# Reshaping a nanobody interface, side chain by side chain

The target is a pyridoxamine 5'-phosphate oxidase family protein from Nocardioides.

Target sequence: MDRTDRGQLVDLPVEECWQLLTTAPVGRIAWSTTGGPVVVPVNFVVDGRTIKIRTAAYSAMVQKADVERVAFQVDRIDEATHTGWSVLARGRAEVRYGEREDEAGPQPWPRGPRSATVVIDVDEITGRWLNPSEH

Starting nanobody: QVQLQESGGGLVQPGGSLRLSCAASGRTFIILSMSWFRQAPGKEREFVATARFADGSTFYADSVQGRFTVSRDNAKNTVYLQMNSLKPEDTAVYYCAIRAVTRSGPPGEYWGQGTQVTVSS

Here is the predicted structure of the unmutated complex.
């Protein structure tokens, strides 16, 4: 069905944004470089108001240890109806090496001496409900 | 998949009250919000009220503020619209809609078939 989008993007409250993040397995972390912005897809876990990403210590993401502020985006959009949601979180990223079992986090990668966790302390989160079709 | 059934509509005199209910059934899902809309003949569907499940907040259209209250049954998946001090202008078909997500299916808005409310002498 070909329709002009007459729906409205609806801002989601903070609590819904956090709930929605728990329903999706993959997100995208973005940061700025002198060559422009970089975006990388990642698996993640939500822990309180933080987002945790386990990765290899040698990844480009970890090697940017001085990244002050990052964006993290997740969406789920149905291809047939274009209905769905998008959440954007922003905050300061910090890199931790190693793993502590008493902290909530992603399932560990295969064991190795050089793993890292990127922890995003989220200070801004916004979301939109997308509904381009209406009856 | 998800089915919504509104009930509780009917004919009522001005100043009267009605309580609408909306029951959701179907596959397991997470309800984010449940909203009431209404549509009078010849008019566009308009927002009435919303209950958000994550934080318990509620929102109302200006035209019903103070007269309508949305609430939720502790048994889950059922919400109510208490309509007091009804006016002829409230005459419409009232629709329940939910926003819901599942782990494996697409996110969606789901609508009931509506229940008629008529306010007249």
């Amino acid at each position: 069905m070909d329709r002009t989008d007459r729906g409205q993007l609806v801002d989601l409250p903070v609590e819904e944004c956090w709930q929605l993040l728990t329903t999706a397995p993959v997100g995208r972390i973005a940061w700025s470089t002198t060559g422009g912005p970089v975006v990388v897809p990642v698996n993640f876990v939500v822990d309180g108001r933080t987002i945790k990403i386990r990765t290899a210590a040698y990844s480009a993401m970890v090697q940017k240890a001085d990244v002050e502020r990052v964006a993290f985006q997740v969406d789920r959009i149905d291809e047939a109806t274009h209905t769905g949601w998008s959440v954007l979180a922003r905050g300061r990223a910090e890199v931790r090496y190693g793993e502590r079992e008493d902290e909530a986090g992603p399932q560990p990668w295969p064991r190795g001496p050089r793993s890292a966790t990127v922890v995003i302390d989220v200070d801004e989160i916004t979301g939109r409900w997308l509904n381009p079709s209406e009856h | 998949q998800v089915q919504l059934q509104e009930s509780g509509g009917g004919l009522v005199q001005p100043g009267g009250s009605l309580r609408l209910s909306c029951a959701a059934s179907g596959r397991t899902f997470i309800i984010l919000s449940m909203s009431w809309f209404r549509q009078a003949p010849g008019k566009e569907r308009e927002f009435v009220a919303t209950a958000r499940f994550a934080d318990g907040s509620t929102f109302y259209a200006d035209s019903v503020q103070g007269r309508f209250t949305v609430s939720r049954d502790n048994a889950k998946n059922t919400v109510y619209l208490q309509m007091n001090s009804l006016k002829p202008e409230d005459t419409a078909v009232y629709y329940c809609a939910i926003r819901a997500v599942t782990r494996s299916g697409p996110p969606g808005e789901y609508w009931g078939q509506g229940t008629q409310v008529t306010v007249s002498s």

All structures and outcomes here are computed predictions, untested by experiment.

## CDR3 and the target's strands

The first mutant changes Pro107 to Ile in the binder's CDR3 (numbered sequentially, not by an antibody scheme), which is predicted to hurt binding badly. The proline rests against target Arg76, Gly84, Trp85 and Trp129. The mutant cannot be placed reliably on the target, so its contacts offer no explanation. The starting design remains the baseline, the best design so far.

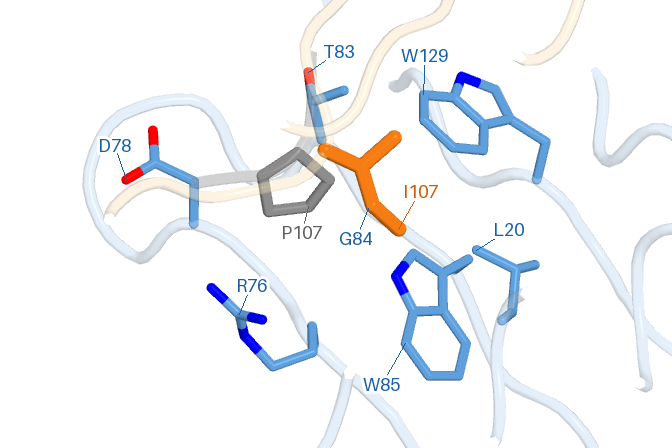
Pro107 to Ile, overlaid on the earlier pose near target Arg76, Trp85 and Trp129, with the old side chain gray, the new one orange and target residues blue. Here and below, any dashes link polar atoms that lie close in one sampled model; the text counts only contacts that most of the models share.

Pro106 to Leu in the binder is expected to raise affinity. The proline touches target Asp78, whereas leucine lies against target Arg76. Binder Gly105 moves its backbone hydrogen bond from target Arg76 to Trp85, and binder Arg99 gains a salt bridge with target Glu16. Removing the rigid ring may let CDR3 settle more favorably. This mutant becomes the baseline.

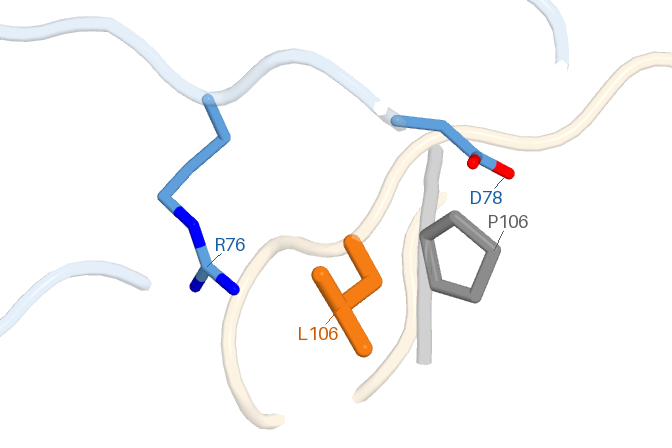
Pro106 to Leu beside target Arg76 and Asp78.

## CDR1 and CDR2 along the target's helix

For Leu32 to Met in CDR1 with Gly105 to Leu in CDR3, the computed outcome is strongly negative for binding. In the baseline, Leu32 contacts target Glu16, Leu20 and Trp129, while Gly105 bonds to target Trp85. No dependable pose emerges for the mutant. Methionine may fit poorly, or the loop may need glycine's flexibility, but the effects cannot be separated. Neither mutation is kept.

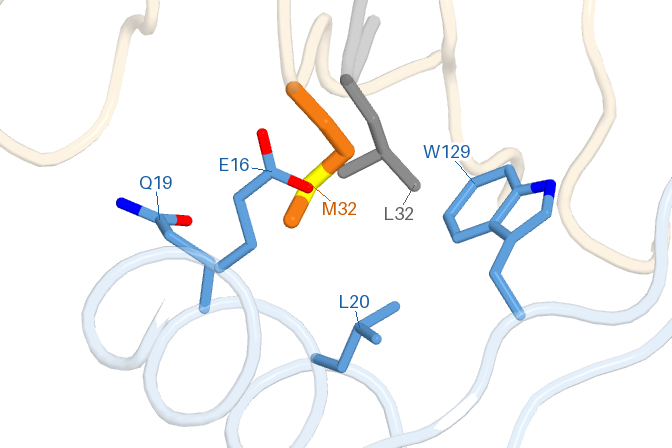
Leu32 to Met near target Glu16, Leu20 and Trp129.

If the binder changes only Leu32 to Ile, the complex is predicted to form less readily. Isoleucine still reaches target Glu16 but loses Leu20 and Trp129, and binder Arg99 loses its salt bridge. The two side chains are equal in size, so shape probably matters: leucine branches farther from the backbone, which may help it span the target's helix and strand. Leu32 stays.

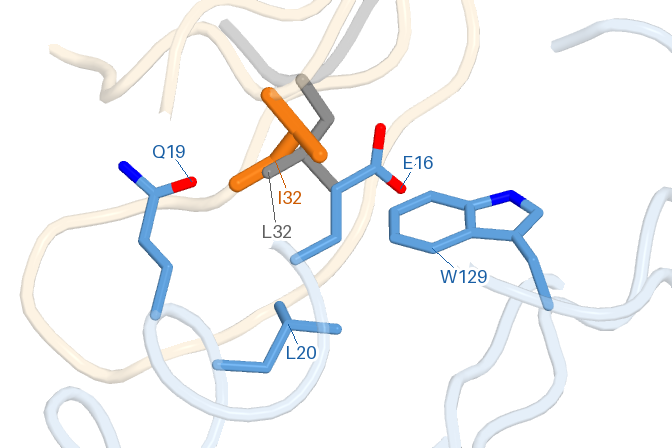
Leu32 to Ile near target Glu16, Leu20 and Trp129.

Carrying Ile30 to Glu in CDR1, plus Arg52 to Phe and Ala54 to Leu in CDR2, the binder is modelled to bind better than the baseline. Glu30 hydrogen-bonds to target Gln19, where isoleucine only packed. Phe52 extends arginine's contact with target Pro13 to include Glu15 and Glu16. Leu54 keeps alanine's contact with target Glu15, trades Glu16 for Gln19 and forms a backbone hydrogen bond there.

The pose also shifts, with binder Ile31 gaining a backbone hydrogen bond to target Gln19 and binder Ser33 a hydrogen bond to target Glu16. Closer engagement of the helix plausibly outweighs a few contacts lost elsewhere, though no single mutation can take the credit. All three enter the baseline.

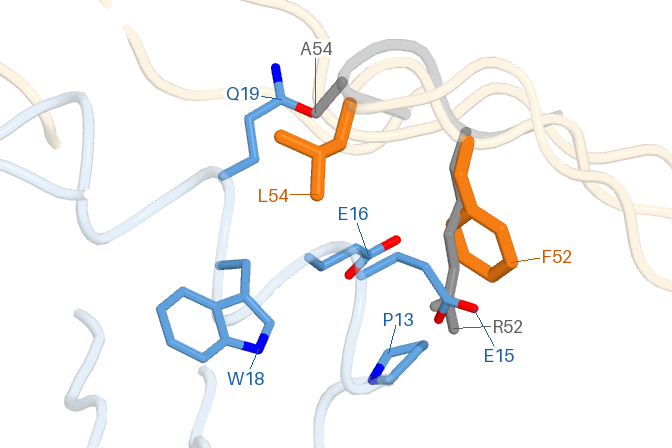
Ala54 to Leu and Arg52 to Phe near target Pro13, Glu15, Glu16 and Gln19, with the old binder overlaid on the new pose.

## CDR2 and the patch around target Trp129

Binding is evaluated for Phe52 to His with Pro107 to Val, and the prediction is a large loss. In the baseline, Phe52 covers target Pro13, Glu15 and Glu16, and Pro107 meets target Thr83, Gly84, Trp85 and Trp129. The mutant has no trustworthy pose, leaving it unclear whether the more polar ring, the altered loop or both are responsible. Both are discarded.

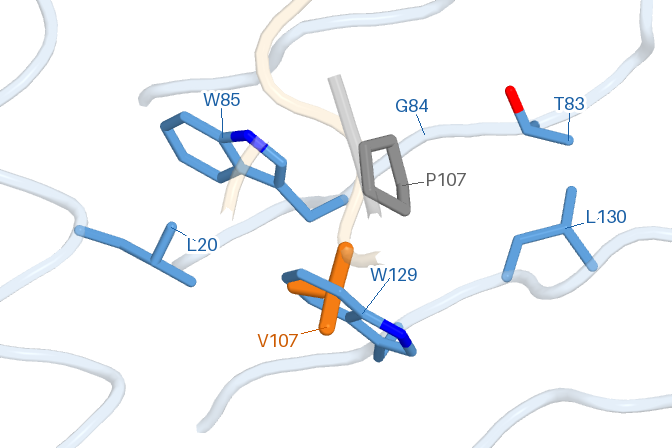
Pro107 to Val, overlaid on the earlier pose near target Thr83, Gly84, Trp85 and Trp129.

Asp55 to Arg together with Pro107 to Ile is expected to increase affinity. Asp55 only grazes the similarly charged target Glu15, whereas Arg55 hydrogen-bonds to the backbone of target Gly48, albeit near the positive Arg49. Ile107 keeps target Trp85 and Trp129 and exchanges Thr83 and Gly84 for Leu12 and Leu20, good partners for a hydrophobic side chain.

Both mutations join the baseline. The same isoleucine fares very poorly in the starting design, so its effect apparently depends on context, perhaps Leu106, the shifted pose or the accompanying Arg55.

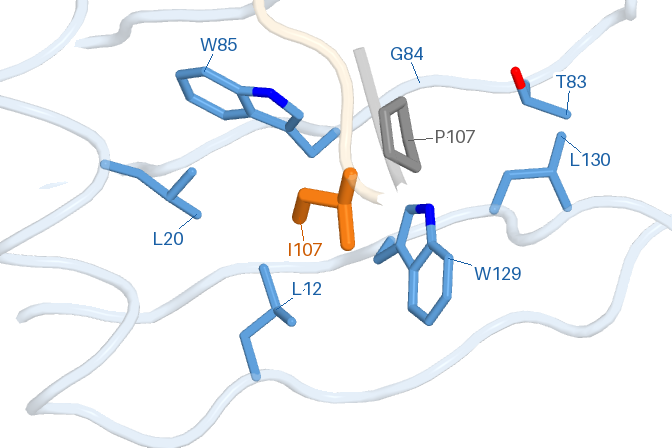
Pro107 to Ile among target Leu12, Leu20, Trp85 and Trp129.

Computed against this baseline, Phe53 to Trp with Gly108 to Arg is about flat for binding. Either ring at position 53 merely brushes target Gln19. Gly108 has no consistent partner, and arginine only skims target Trp129. The added bulk seems to find little to hold, and neither mutation is adopted.

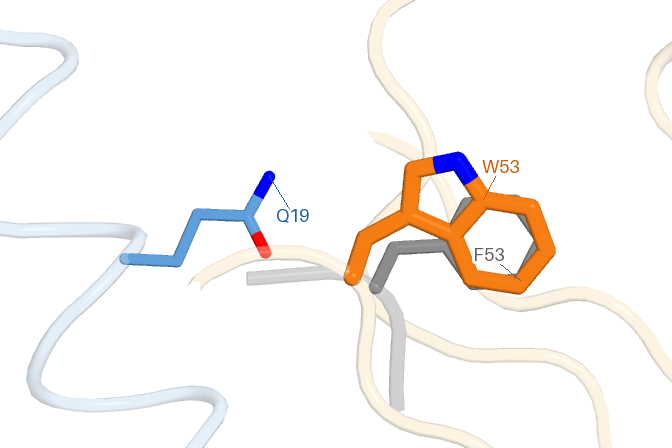
Phe53 to Trp beside target Gln19.

If the binder undergoes Leu54 to Asn and Ile107 to Leu, the complex is expected to form less readily. Asn54 preserves the packing and backbone hydrogen bond with target Gln19 but loses Trp18. Leu107 touches the same target residues as isoleucine. Lost hydrophobic contact at position 54 is a plausible cause, although a subtler misfit at 107 is possible. The baseline stands.

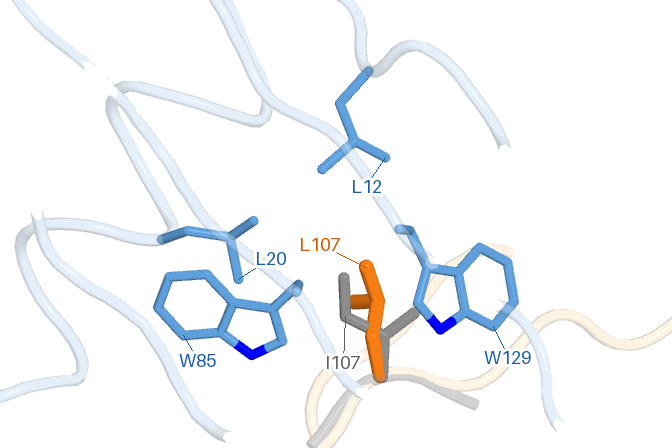
Ile107 to Leu among target Leu12, Leu20, Trp85 and Trp129.

With Gly108 to Arg alone, the binder is predicted to bind much like the baseline. Arginine again makes only glancing contact with target Trp129, suggesting that this position is peripheral. Glycine is retained.

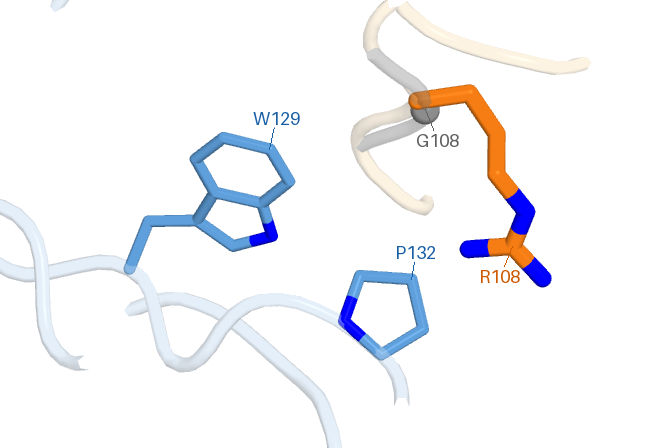
Gly108 to Arg near target Trp129 and Pro132.

## Around target Glu16 and Gln19

Glu30 to Leu, Leu32 to His and Leu54 to Asn are evaluated together, and they sharply weaken predicted binding. All three baseline residues contact target Gln19, with Leu32 also reaching target Leu20 and Leu54 reaching target Trp18. The mutant's placement is too uncertain to interpret, but removing a hydrogen-bonding side chain and making two leucines polar may spoil the match to the helix. None is kept.

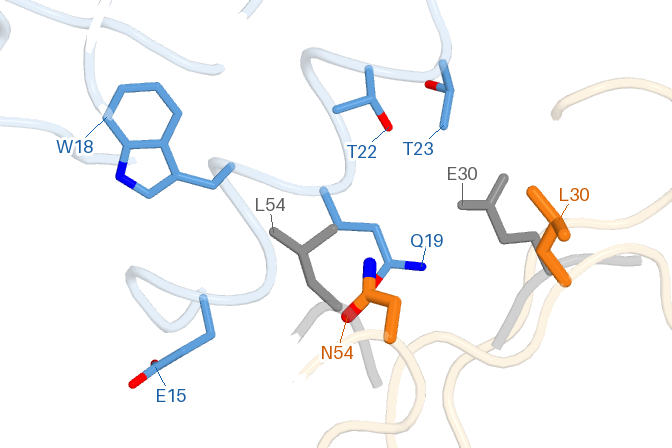
Leu54 to Asn and Glu30 to Leu, overlaid on the earlier pose near target Trp18, Gln19 and Thr23.

Combining Leu32 to Glu, Arg55 to Met and Arg99 to Gln is expected to lower affinity greatly. The binder adopts a different pose: Glu32 meets target Pro41, Gln99 meets target Tyr58, and Met55 has no lasting contact in place of the bond to target Gly48. In the baseline, both Leu32 and Arg99 touch target Glu16, so adding a negative charge while removing the positive partner could disfavor that site. The baseline is unchanged.

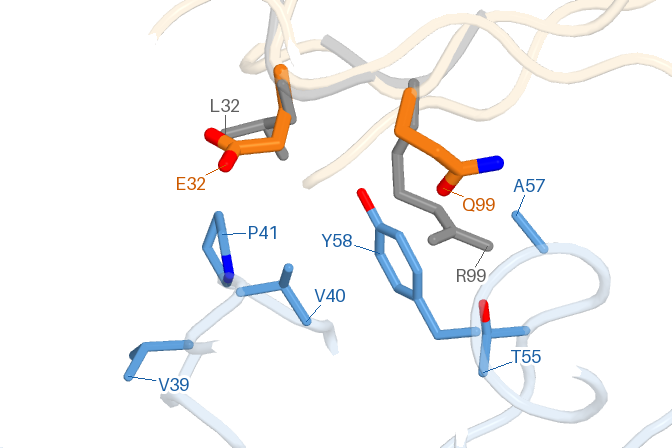
Arg99 to Gln and Leu32 to Glu near target Pro41 and Tyr58, with the old binder overlaid on the new pose.

For Phe52 to Thr, the computed effect on binding is negative. Threonine keeps target Glu15 but loses Pro13 and Glu16. Binder Arg55 and Ser57 gain contacts with target Glu15, apparently too little to replace the broad face of the ring. Phe52 stays.

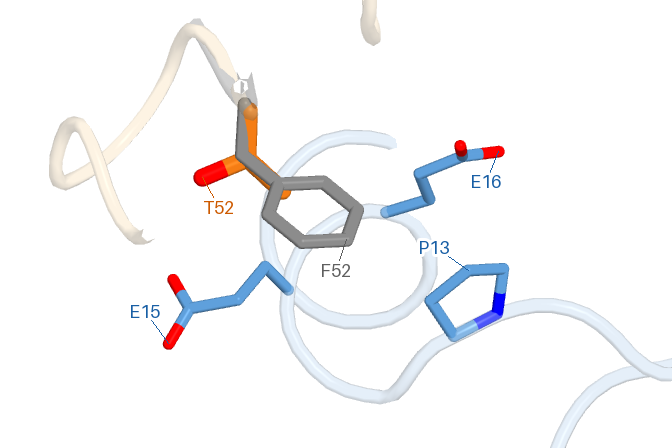
Phe52 to Thr beside target Pro13, Glu15 and Glu16.

## The CDR1 edge and the CDR3 loop

If the binder takes on Glu30 to Tyr and Gly105 to Glu, the complex is predicted to form far less readily. Tyr30 rests on target Thr23 instead of bonding to Gln19. Glu105 keeps the backbone hydrogen bond to target Trp85 and adds a salt bridge with Arg76. These contacts do not readily explain so large a drop, though the lost hydrogen bond or strain from replacing glycine may contribute. Both mutations are dropped.

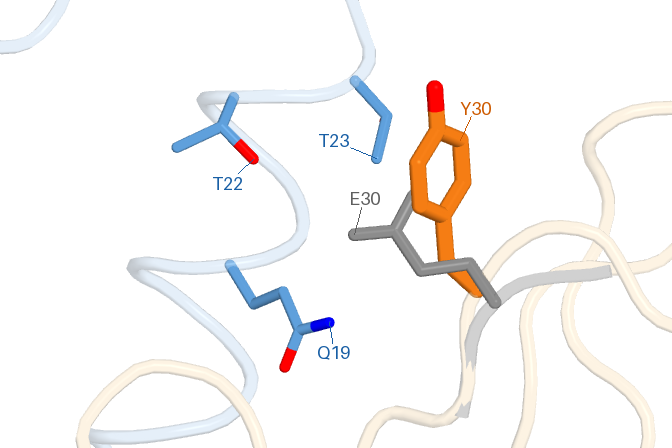
Glu30 to Tyr near target Gln19, Thr22 and Thr23.

Carrying Thr28 to Asp in CDR1, the binder is modelled to bind about as well as the baseline. Neither side chain makes sustained contact with the target, which probably explains the indifference. Thr28 remains.

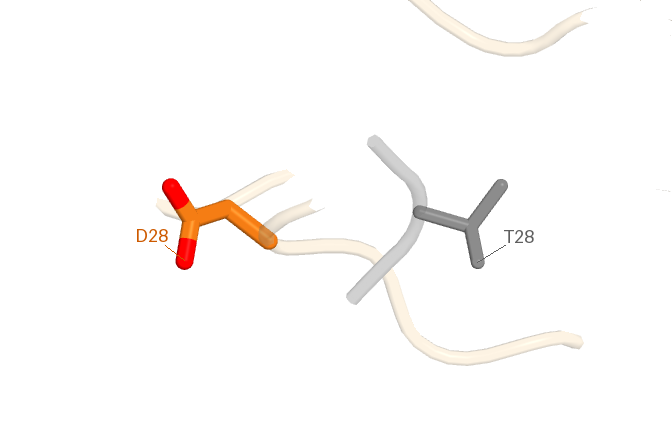
Thr28 to Asp, with the old binder overlaid on the new pose and no target residue close enough to draw.

Binding is evaluated for Glu30 to Ile with Ile107 to Pro, two returns to starting residues, and is predicted to suffer. Ile30 cannot form the side-chain hydrogen bond and only grazes target Gln19 and Thr23. Pro107 contacts target Thr83, Gly84 and Trp129, giving up Leu12, Leu20 and Trp85. Either loss could matter, and neither reversal is kept.

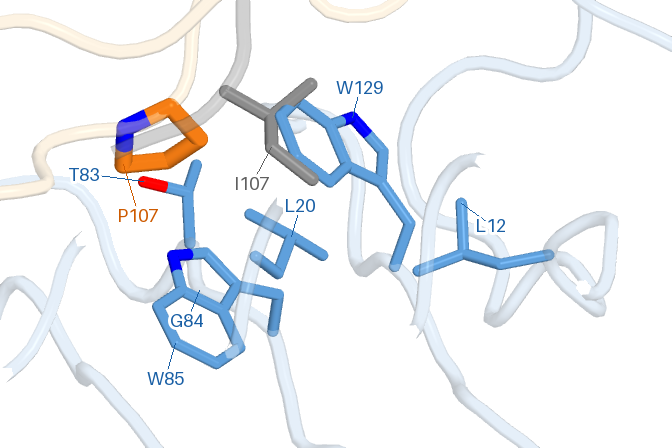
Ile107 to Pro near target Leu12, Leu20, Thr83, Gly84, Trp85 and Trp129.

## The whole interface

The best design carries Ile30 to Glu, Arg52 to Phe, Ala54 to Leu, Asp55 to Arg, Pro106 to Leu and Pro107 to Ile. It is predicted to bind far better than the start, with a confidently modelled interface.

Final nanobody: QVQLQESGGGLVQPGGSLRLSCAASGRTFEILSMSWFRQAPGKEREFVATAFFLRGSTFYADSVQGRFTVSRDNAKNTVYLQMNSLKPEDTAVYYCAIRAVTRSGLIGEYWGQGTQVTVSS

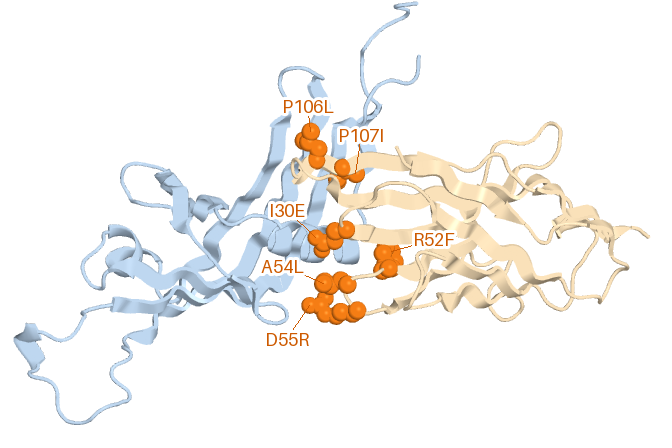
The final complex, with the target pale blue, the binder pale orange and side chains that differ from the start as orange spheres.

Along the target's helix, the predictions favor hydrophobic packing mixed with polar partners. In the binder, that means leucine at 32, a broad ring at 52 and probably leucine at 54, with Glu30 bonding to target Gln19 and binder Ser33 and Arg99 pairing with target Glu16. Binder Arg55 reaches a neighboring target loop, though its own contribution is never isolated.

Against the strands, they favor binder Gly105, Leu106 and, in this improved setting, Ile107, which contacts target Leu12, Leu20, Trp85 and Trp129.

They argue against isoleucine at binder position 32 and threonine at 52. Less directly, because these mutations come in groups, they also discourage polar residues at 32 or 54 and replacing Glu30, Arg99 or Gly105. The mutations tried at positions 28, 53 and 108 make little predicted difference.